The target is bacterial SsrA-binding protein, which partners tmRNA in rescuing stalled ribosomes. The site spans a face of its strands, the neighbouring loops and a long helix rich in charged residues.

Target sequence: MIEEGTVIAKNKKAAYQYFLEDKWIAGIQLTGTEIKSIRNHKARITEAYCNFIKGELHVLNMYIEPYSHGGYANHEPTRVRKLLLTANELGKIKRKLRDVGNTCIPLTLFISKSGFAKLEIALATGKKLQDKREDLKKKEAKRQIDRSRSDRYE

Starting binder, a helical minibinder of 94 residues: YEEDFGEEDLEDLEEFINDMVQAYAEIFGEGAEEFRRELLRLLKTHPTFRKKFKGLFKPYKFLKEDGELTKQNIRPLLIQIMFIMGDAEEEEAQ

Folding the sequences together gives this model.
């Protein structure tokens, strides 16, 4: 559980932006300068999301501040980073993401009790997209009712 | 807003916009031209929207050049674009 680790960053707006469902804990493939910046609480995940790229899950738009002593060997702040999950977990996420309304987003970046950076990720549906789908369903239902009424007068 | 992107990126920017409009059309079946108009309007008139949109352009370019550009891979970008469009419209209403 993330309760025993040190929280580094949260997407505090996630419940505002998304309907959240299943969650997983993923490892993150990091460089040495990235883990140092994370331990200094210099990361943001609010604009981040997760995608499959060539069969593996990655986090995109996750910002990790350049490490102050990293010099020219420093990392790109929004470098695409591979997430580490079991094959069973990856299969389940991949199947769930077949639904056009679903995406996967990070909720919490934390350092585990063992000292490893971990990312809590969630299956999510964008509220704006869902609202639009519901609006279109209502418009189509109303069109069918109006056509039925029109047919009655002919 | 074109001036906020390098000239070498303008073709990729146009493709990004077209891919987002196509993704919108595939999900909703209608309203894609209205979506395109509103997207372009916000790009021209709303600096905060432009900045956030530019932040989504980087992952798009990665998926196009180094990754695998698929319907699944670009859909999260559309979801985020729709959210930041909603934020921009709320800001204009205030």

None of these binders has been made or tested, so all structures and outcomes are computed. Mutations are always in the binder, and each design is compared with the running best, initially the starting sequence.

Would E30R/E90D hurt the binder's grip on the target?

Prediction: Yes, binding weakens. Binder E30 forms a salt bridge with target R143, and binder E90 with target K128. The variant cannot be placed reliably, but arginine may repel R143, and the shorter aspartate may not reach K128.

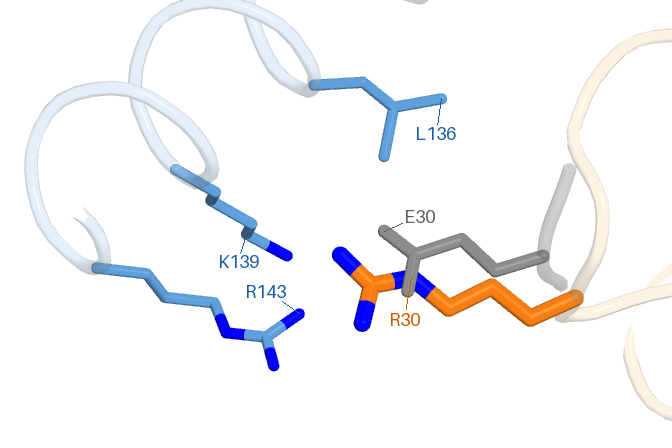
E30R with target L136, K139 and R143; close-ups show the old side chain in gray, the new in orange and target residues in blue. In every panel, a dashed line is a polar contact in that particular model; the description keeps to bonds found in a majority of the models.

How does binding shift, if at all, with L63V/Q80R?

Prediction: It shifts sharply downward. Binder L63, in helix 3, rests against target I53, while Q80, in helix 4, only grazes the surface around target Y49. No dependable pose emerges. Valine may fall short of I53, or arginine may crowd the interface.

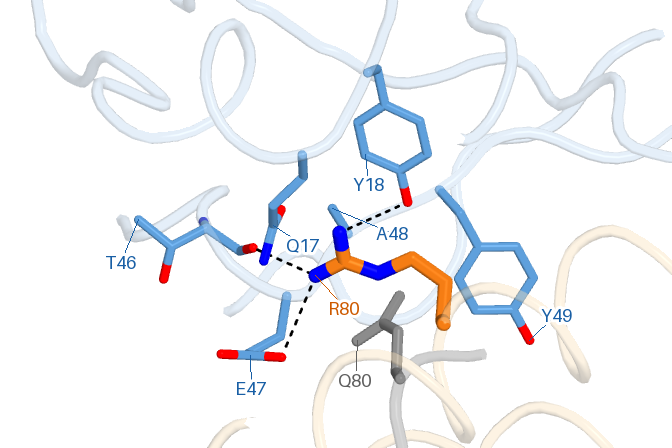
Q80R with target Q17, Y18, E47, A48 and Y49.

What does F62Y/L63K do to the interaction?

Prediction: It loosens it greatly. Binder F62 and L63 share a hydrophobic patch at target I53, with F62 also reaching V80. The new arrangement is uncertain, though lysine's charge probably suits this patch poorly.

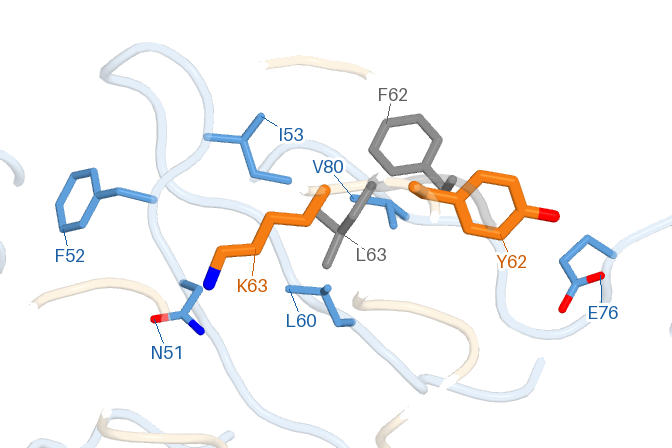
L63K and F62Y with target I53, L60 and V80.

What is the outcome of G55T/P76T for complex formation?

Prediction: Complex formation is disfavoured. The backbone of binder G55 hydrogen-bonds to target N61, and binder P76 lies against target Y49 and T103. The variant's position is unresolved; both sites may have little room for a branched threonine.

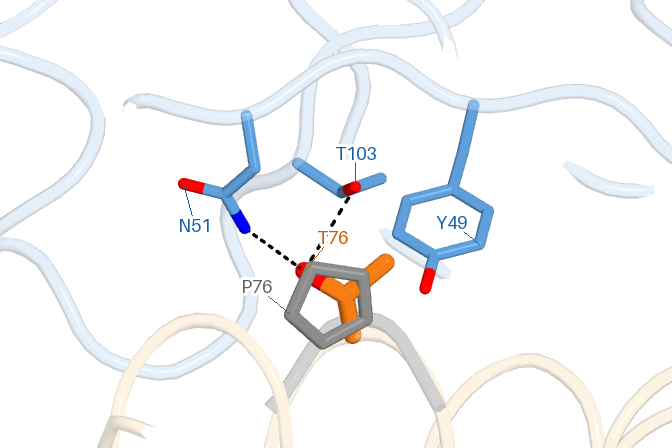
P76T with target Y49, N51 and T103.

Quick check on I27L/N73L: gain, loss, or wash?

Prediction: A large loss. Binder I27, in helix 1, touches target V100, and binder N73 hydrogen-bonds to target N51 and the backbone of F52. The pose becomes unreliable, plausibly because leucine cannot make asparagine's side-chain hydrogen bond.

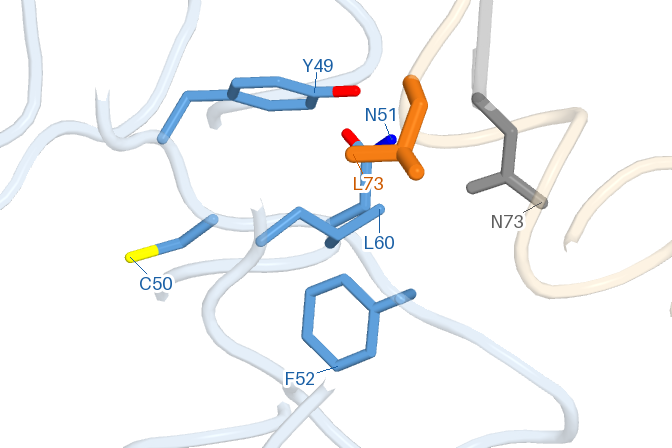
N73L, laid onto the earlier design's pose, with target Y49, N51 and F52.

Would F62Y/T70N hurt the binder's grip?

Prediction: Yes, it weakens binding. Tyrosine adds a hydroxyl to the ring facing target I53 and V80, while binder T70, in a loop, has no lasting target contact. The model cannot settle on a placement, and the old contacts offer no clear explanation.

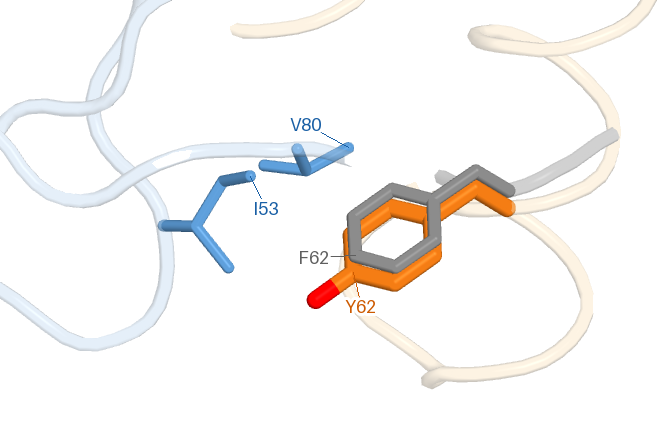
F62Y with target I53 and V80.

Which way does binding move with P76F/E90D?

Prediction: It moves downward. No trustworthy pose results. Phenylalanine may be too bulky for proline's place against target Y49 and T103, and aspartate again shortens the acid that reaches target K128.

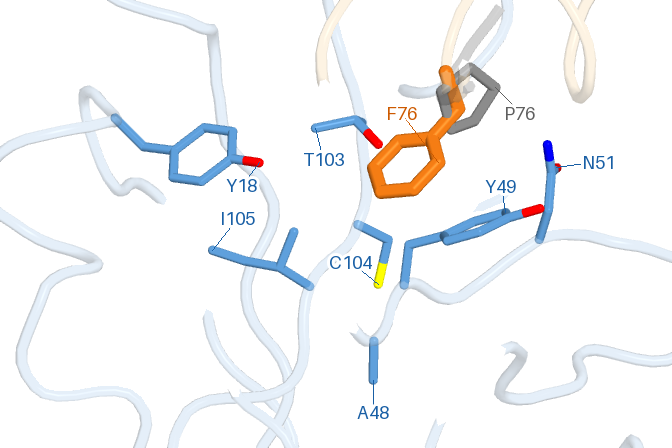
P76F with target Y49, N51, T103 and I105.

What does L63V/M82F do to the interaction?

Prediction: It loosens it considerably. Binder M82 lies along target K128 and L129, where a rigid ring may fit less well than flexible methionine. Valine also shortens the side chain facing target I53. With the pose in doubt, neither can be singled out.

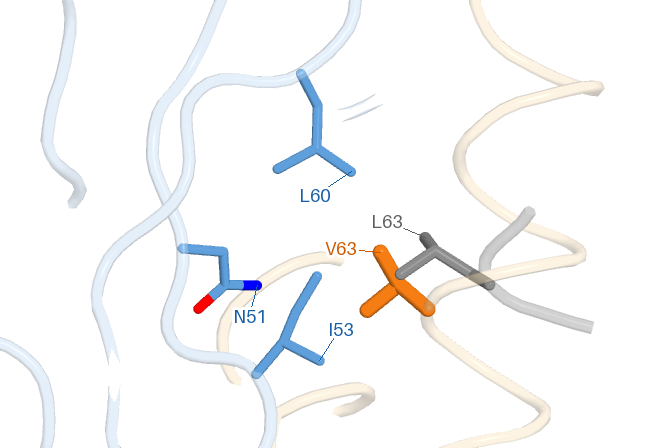
L63V with target N51, I53 and L60.

How does Q72N/M82K affect complex formation?

Prediction: It is strongly disfavoured. Binder Q72 only brushes target N51, L97 and R98. The variant has no settled placement, but lysine at 82 would bring positive charge beside target K128 and give L129 a less hydrophobic partner.

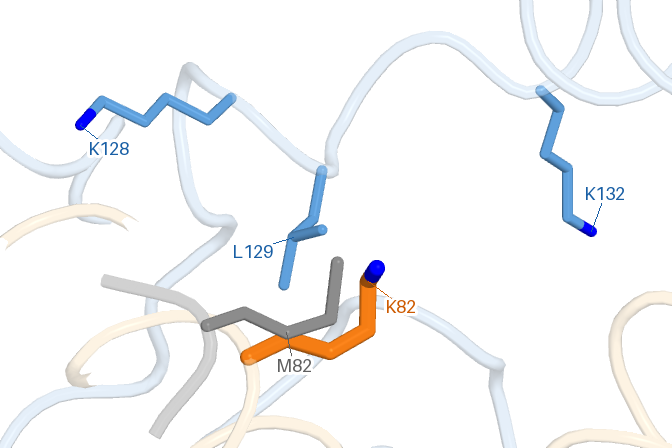
M82K with target K128, L129 and K132.

Is E30Q/I79M a gain, a loss, or a wash?

Prediction: A loss. Glutamine removes the charge that pairs with target R143, and methionine replaces a compact, branched side chain nestled against target T103 and L129. Either could matter, and the new contacts cannot be read reliably.

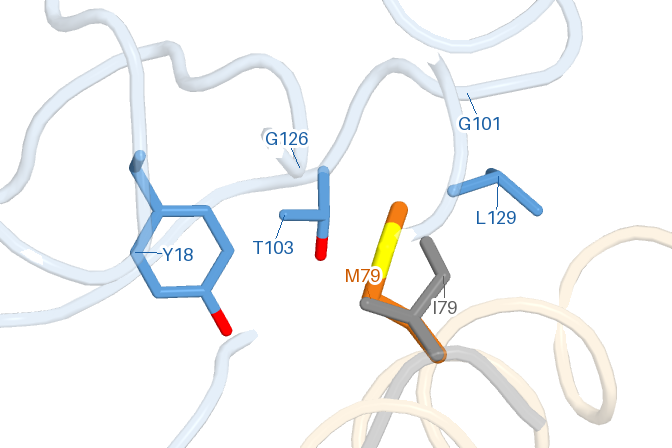
I79M with target G101, T103 and L129.

Would G55T/F83E hurt the binder's hold on the target?

Prediction: Yes, the hold weakens. Binder F83 covers target Y16, Q17 and K128. The pose is uncertain, but glutamate may be too polar for this spot, and threonine again adds bulk near target N61.

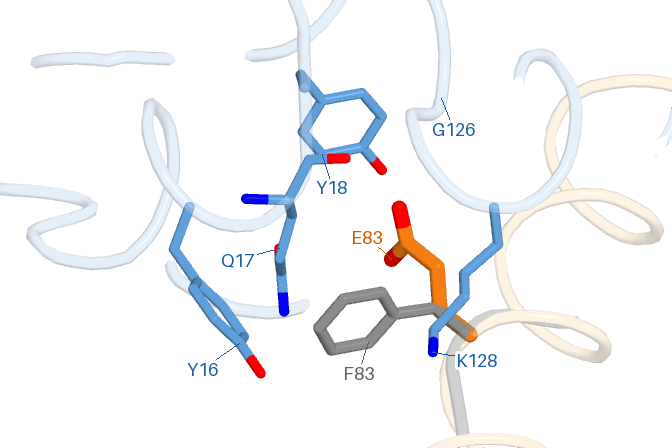
F83E, laid onto the earlier design's pose, with target Y16, Q17, Y18 and K128.

How does binding shift with E30M/F62Y?

Prediction: It shifts downward, leaving no credible pose. Methionine could preserve the contact of binder E30 with target L136, but not its salt bridge to R143. The effect of tyrosine near target V80 cannot be separated from that.

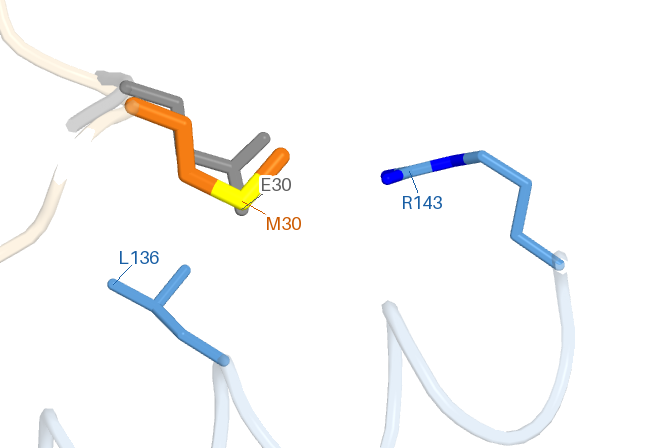
E30M with target L136 and R143.

What does E30Q/L56I do to the interaction?

Prediction: It loosens it. Binder L56 only skims target N61, so the missing charge opposite target R143 is the likelier cause, although the variant's geometry remains unclear.

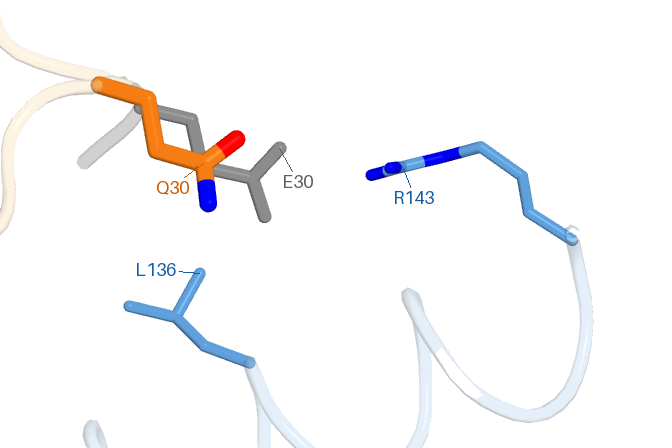
E30Q with target L136 and R143.

What does I27V/F83V mean for complex formation?

Prediction: It is strongly favoured. Binder V27 keeps the contact with target V100, while V83 meets target Q17 and Y18, giving up Y16 and K128. Binder Q80 now leans on target Y49, D87 hydrogen-bonds to target Q17, and E30 gains a salt bridge to target K139, though E90 loses its bridge to target K128. Smaller side chains may let the helices seat better. Both mutations carry forward in the new running best.

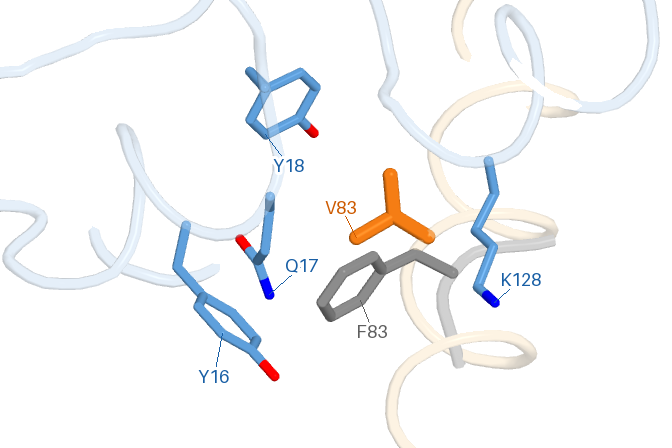
F83V with target Y16, Q17, Y18 and K128.

Quick check on G55L/L63W: gain, loss, or wash?

Prediction: A large loss. Binder L55 keeps the backbone hydrogen bond to target N61 and adds contact with E47, while W63 reaches target L60 as well as I53. Yet binder E30 loses its bridge to target R143. The extra bulk may shift the binder, costing more than the added contacts return.

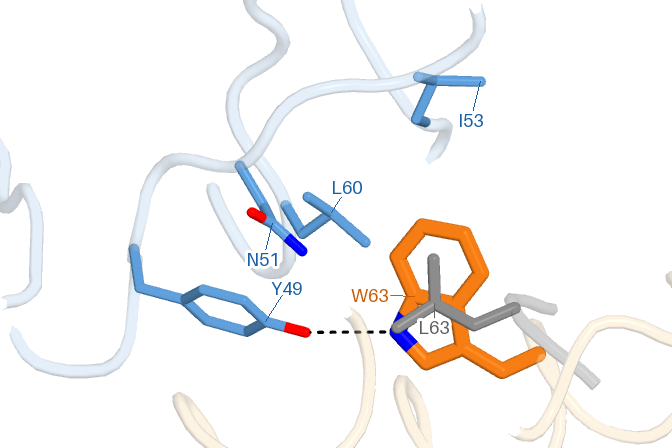
L63W with target Y49, N51, I53 and L60.

Would P59V/F62Y hurt the binder's grip?

Prediction: No, it improves it greatly. Binder V59 touches target Y49, L60 and N61, as proline did, and Y62 keeps target V80 but leaves I53. Binder K52 now meets target E47. Backbone hydrogen bonding to target N51 passes from binder N73 to Q72, and the bond from G55 to target N61 disappears. Removing proline may relax helix 3, but neither mutation is tested alone. Both carry forward, showing that the earlier losses with F62Y do not rule out tyrosine.

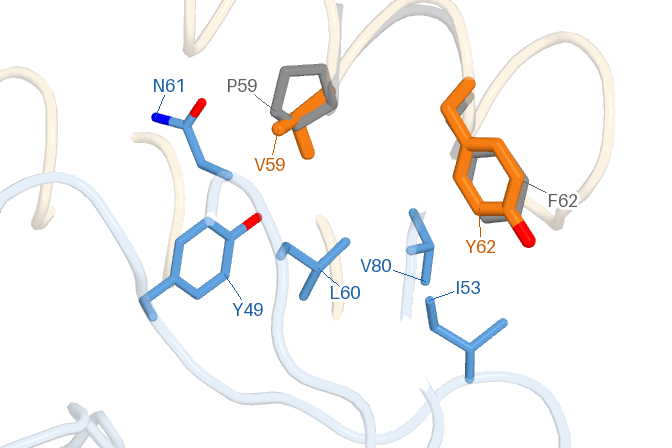
P59V and F62Y with target Y49, I53, L60, N61 and V80.

How does binding shift, if at all, with F28I/P76A?

Prediction: It shifts upward. In helix 1, binder F28 touches target L129, K132 and L136; I28 meets K132 and R133, while binder V27 picks up target L129. Binder A76 retains the contact with target Y49 and may suit a helix better than proline. Binder D66 gains a salt bridge with target K54, and Q72 trades its backbone bond to target N51 for a side-chain one. Both mutations are kept.

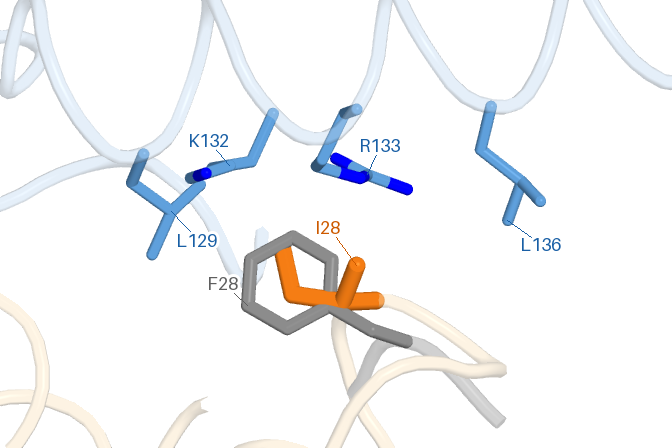
F28I with target L129, K132, R133 and L136.

The best design overall carries I27V/F28I/P59V/F62Y/P76A/F83V. It is predicted to bind far better than the start, with a confidently modelled interface.

Final binder: YEEDFGEEDLEDLEEFINDMVQAYAEVIGEGAEEFRRELLRLLKTHPTFRKKFKGLFKVYKYLKEDGELTKQNIRALLIQIMVIMGDAEEEEAQ

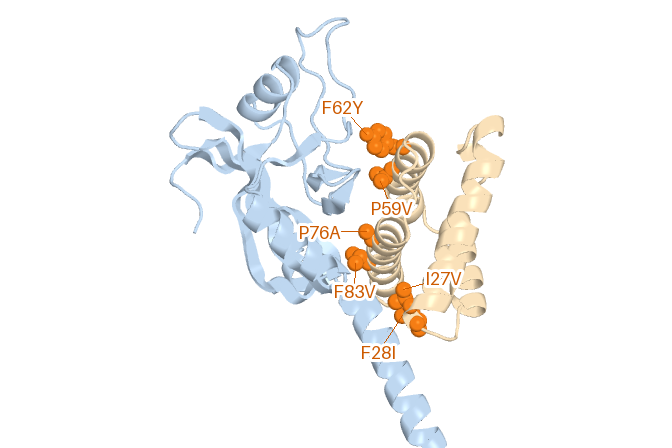
The final complex, with the target pale blue, the binder pale orange and side chains that differ from the start as orange spheres.

For this target, the predictions favour modest nonpolar side chains at the centre of the interface: binder V59 and A76 against target Y49, V27 against target V100 and L129, I28 along target K132 and R133, and V83 against target Q17 and Y18. They also favour keeping binder L63 on target I53, I79 on target T103 and M82 along target K128 and L129, with an aromatic ring at binder 62 over target V80.

Around this core, the modelled complex pairs binder acids E30, D66 and E89 with target R143, K54 and K128, respectively. Binder amides Q72 and N73 hydrogen-bond around target N51, and Q80 to target Y18.

Because mutations came in pairs, individual effects remain inferences. Still, the predictions argue against removing the charge at binder 30, replacing L63 or M82, losing the amide at 73, enlarging 55 or 76, or putting an acid at 83.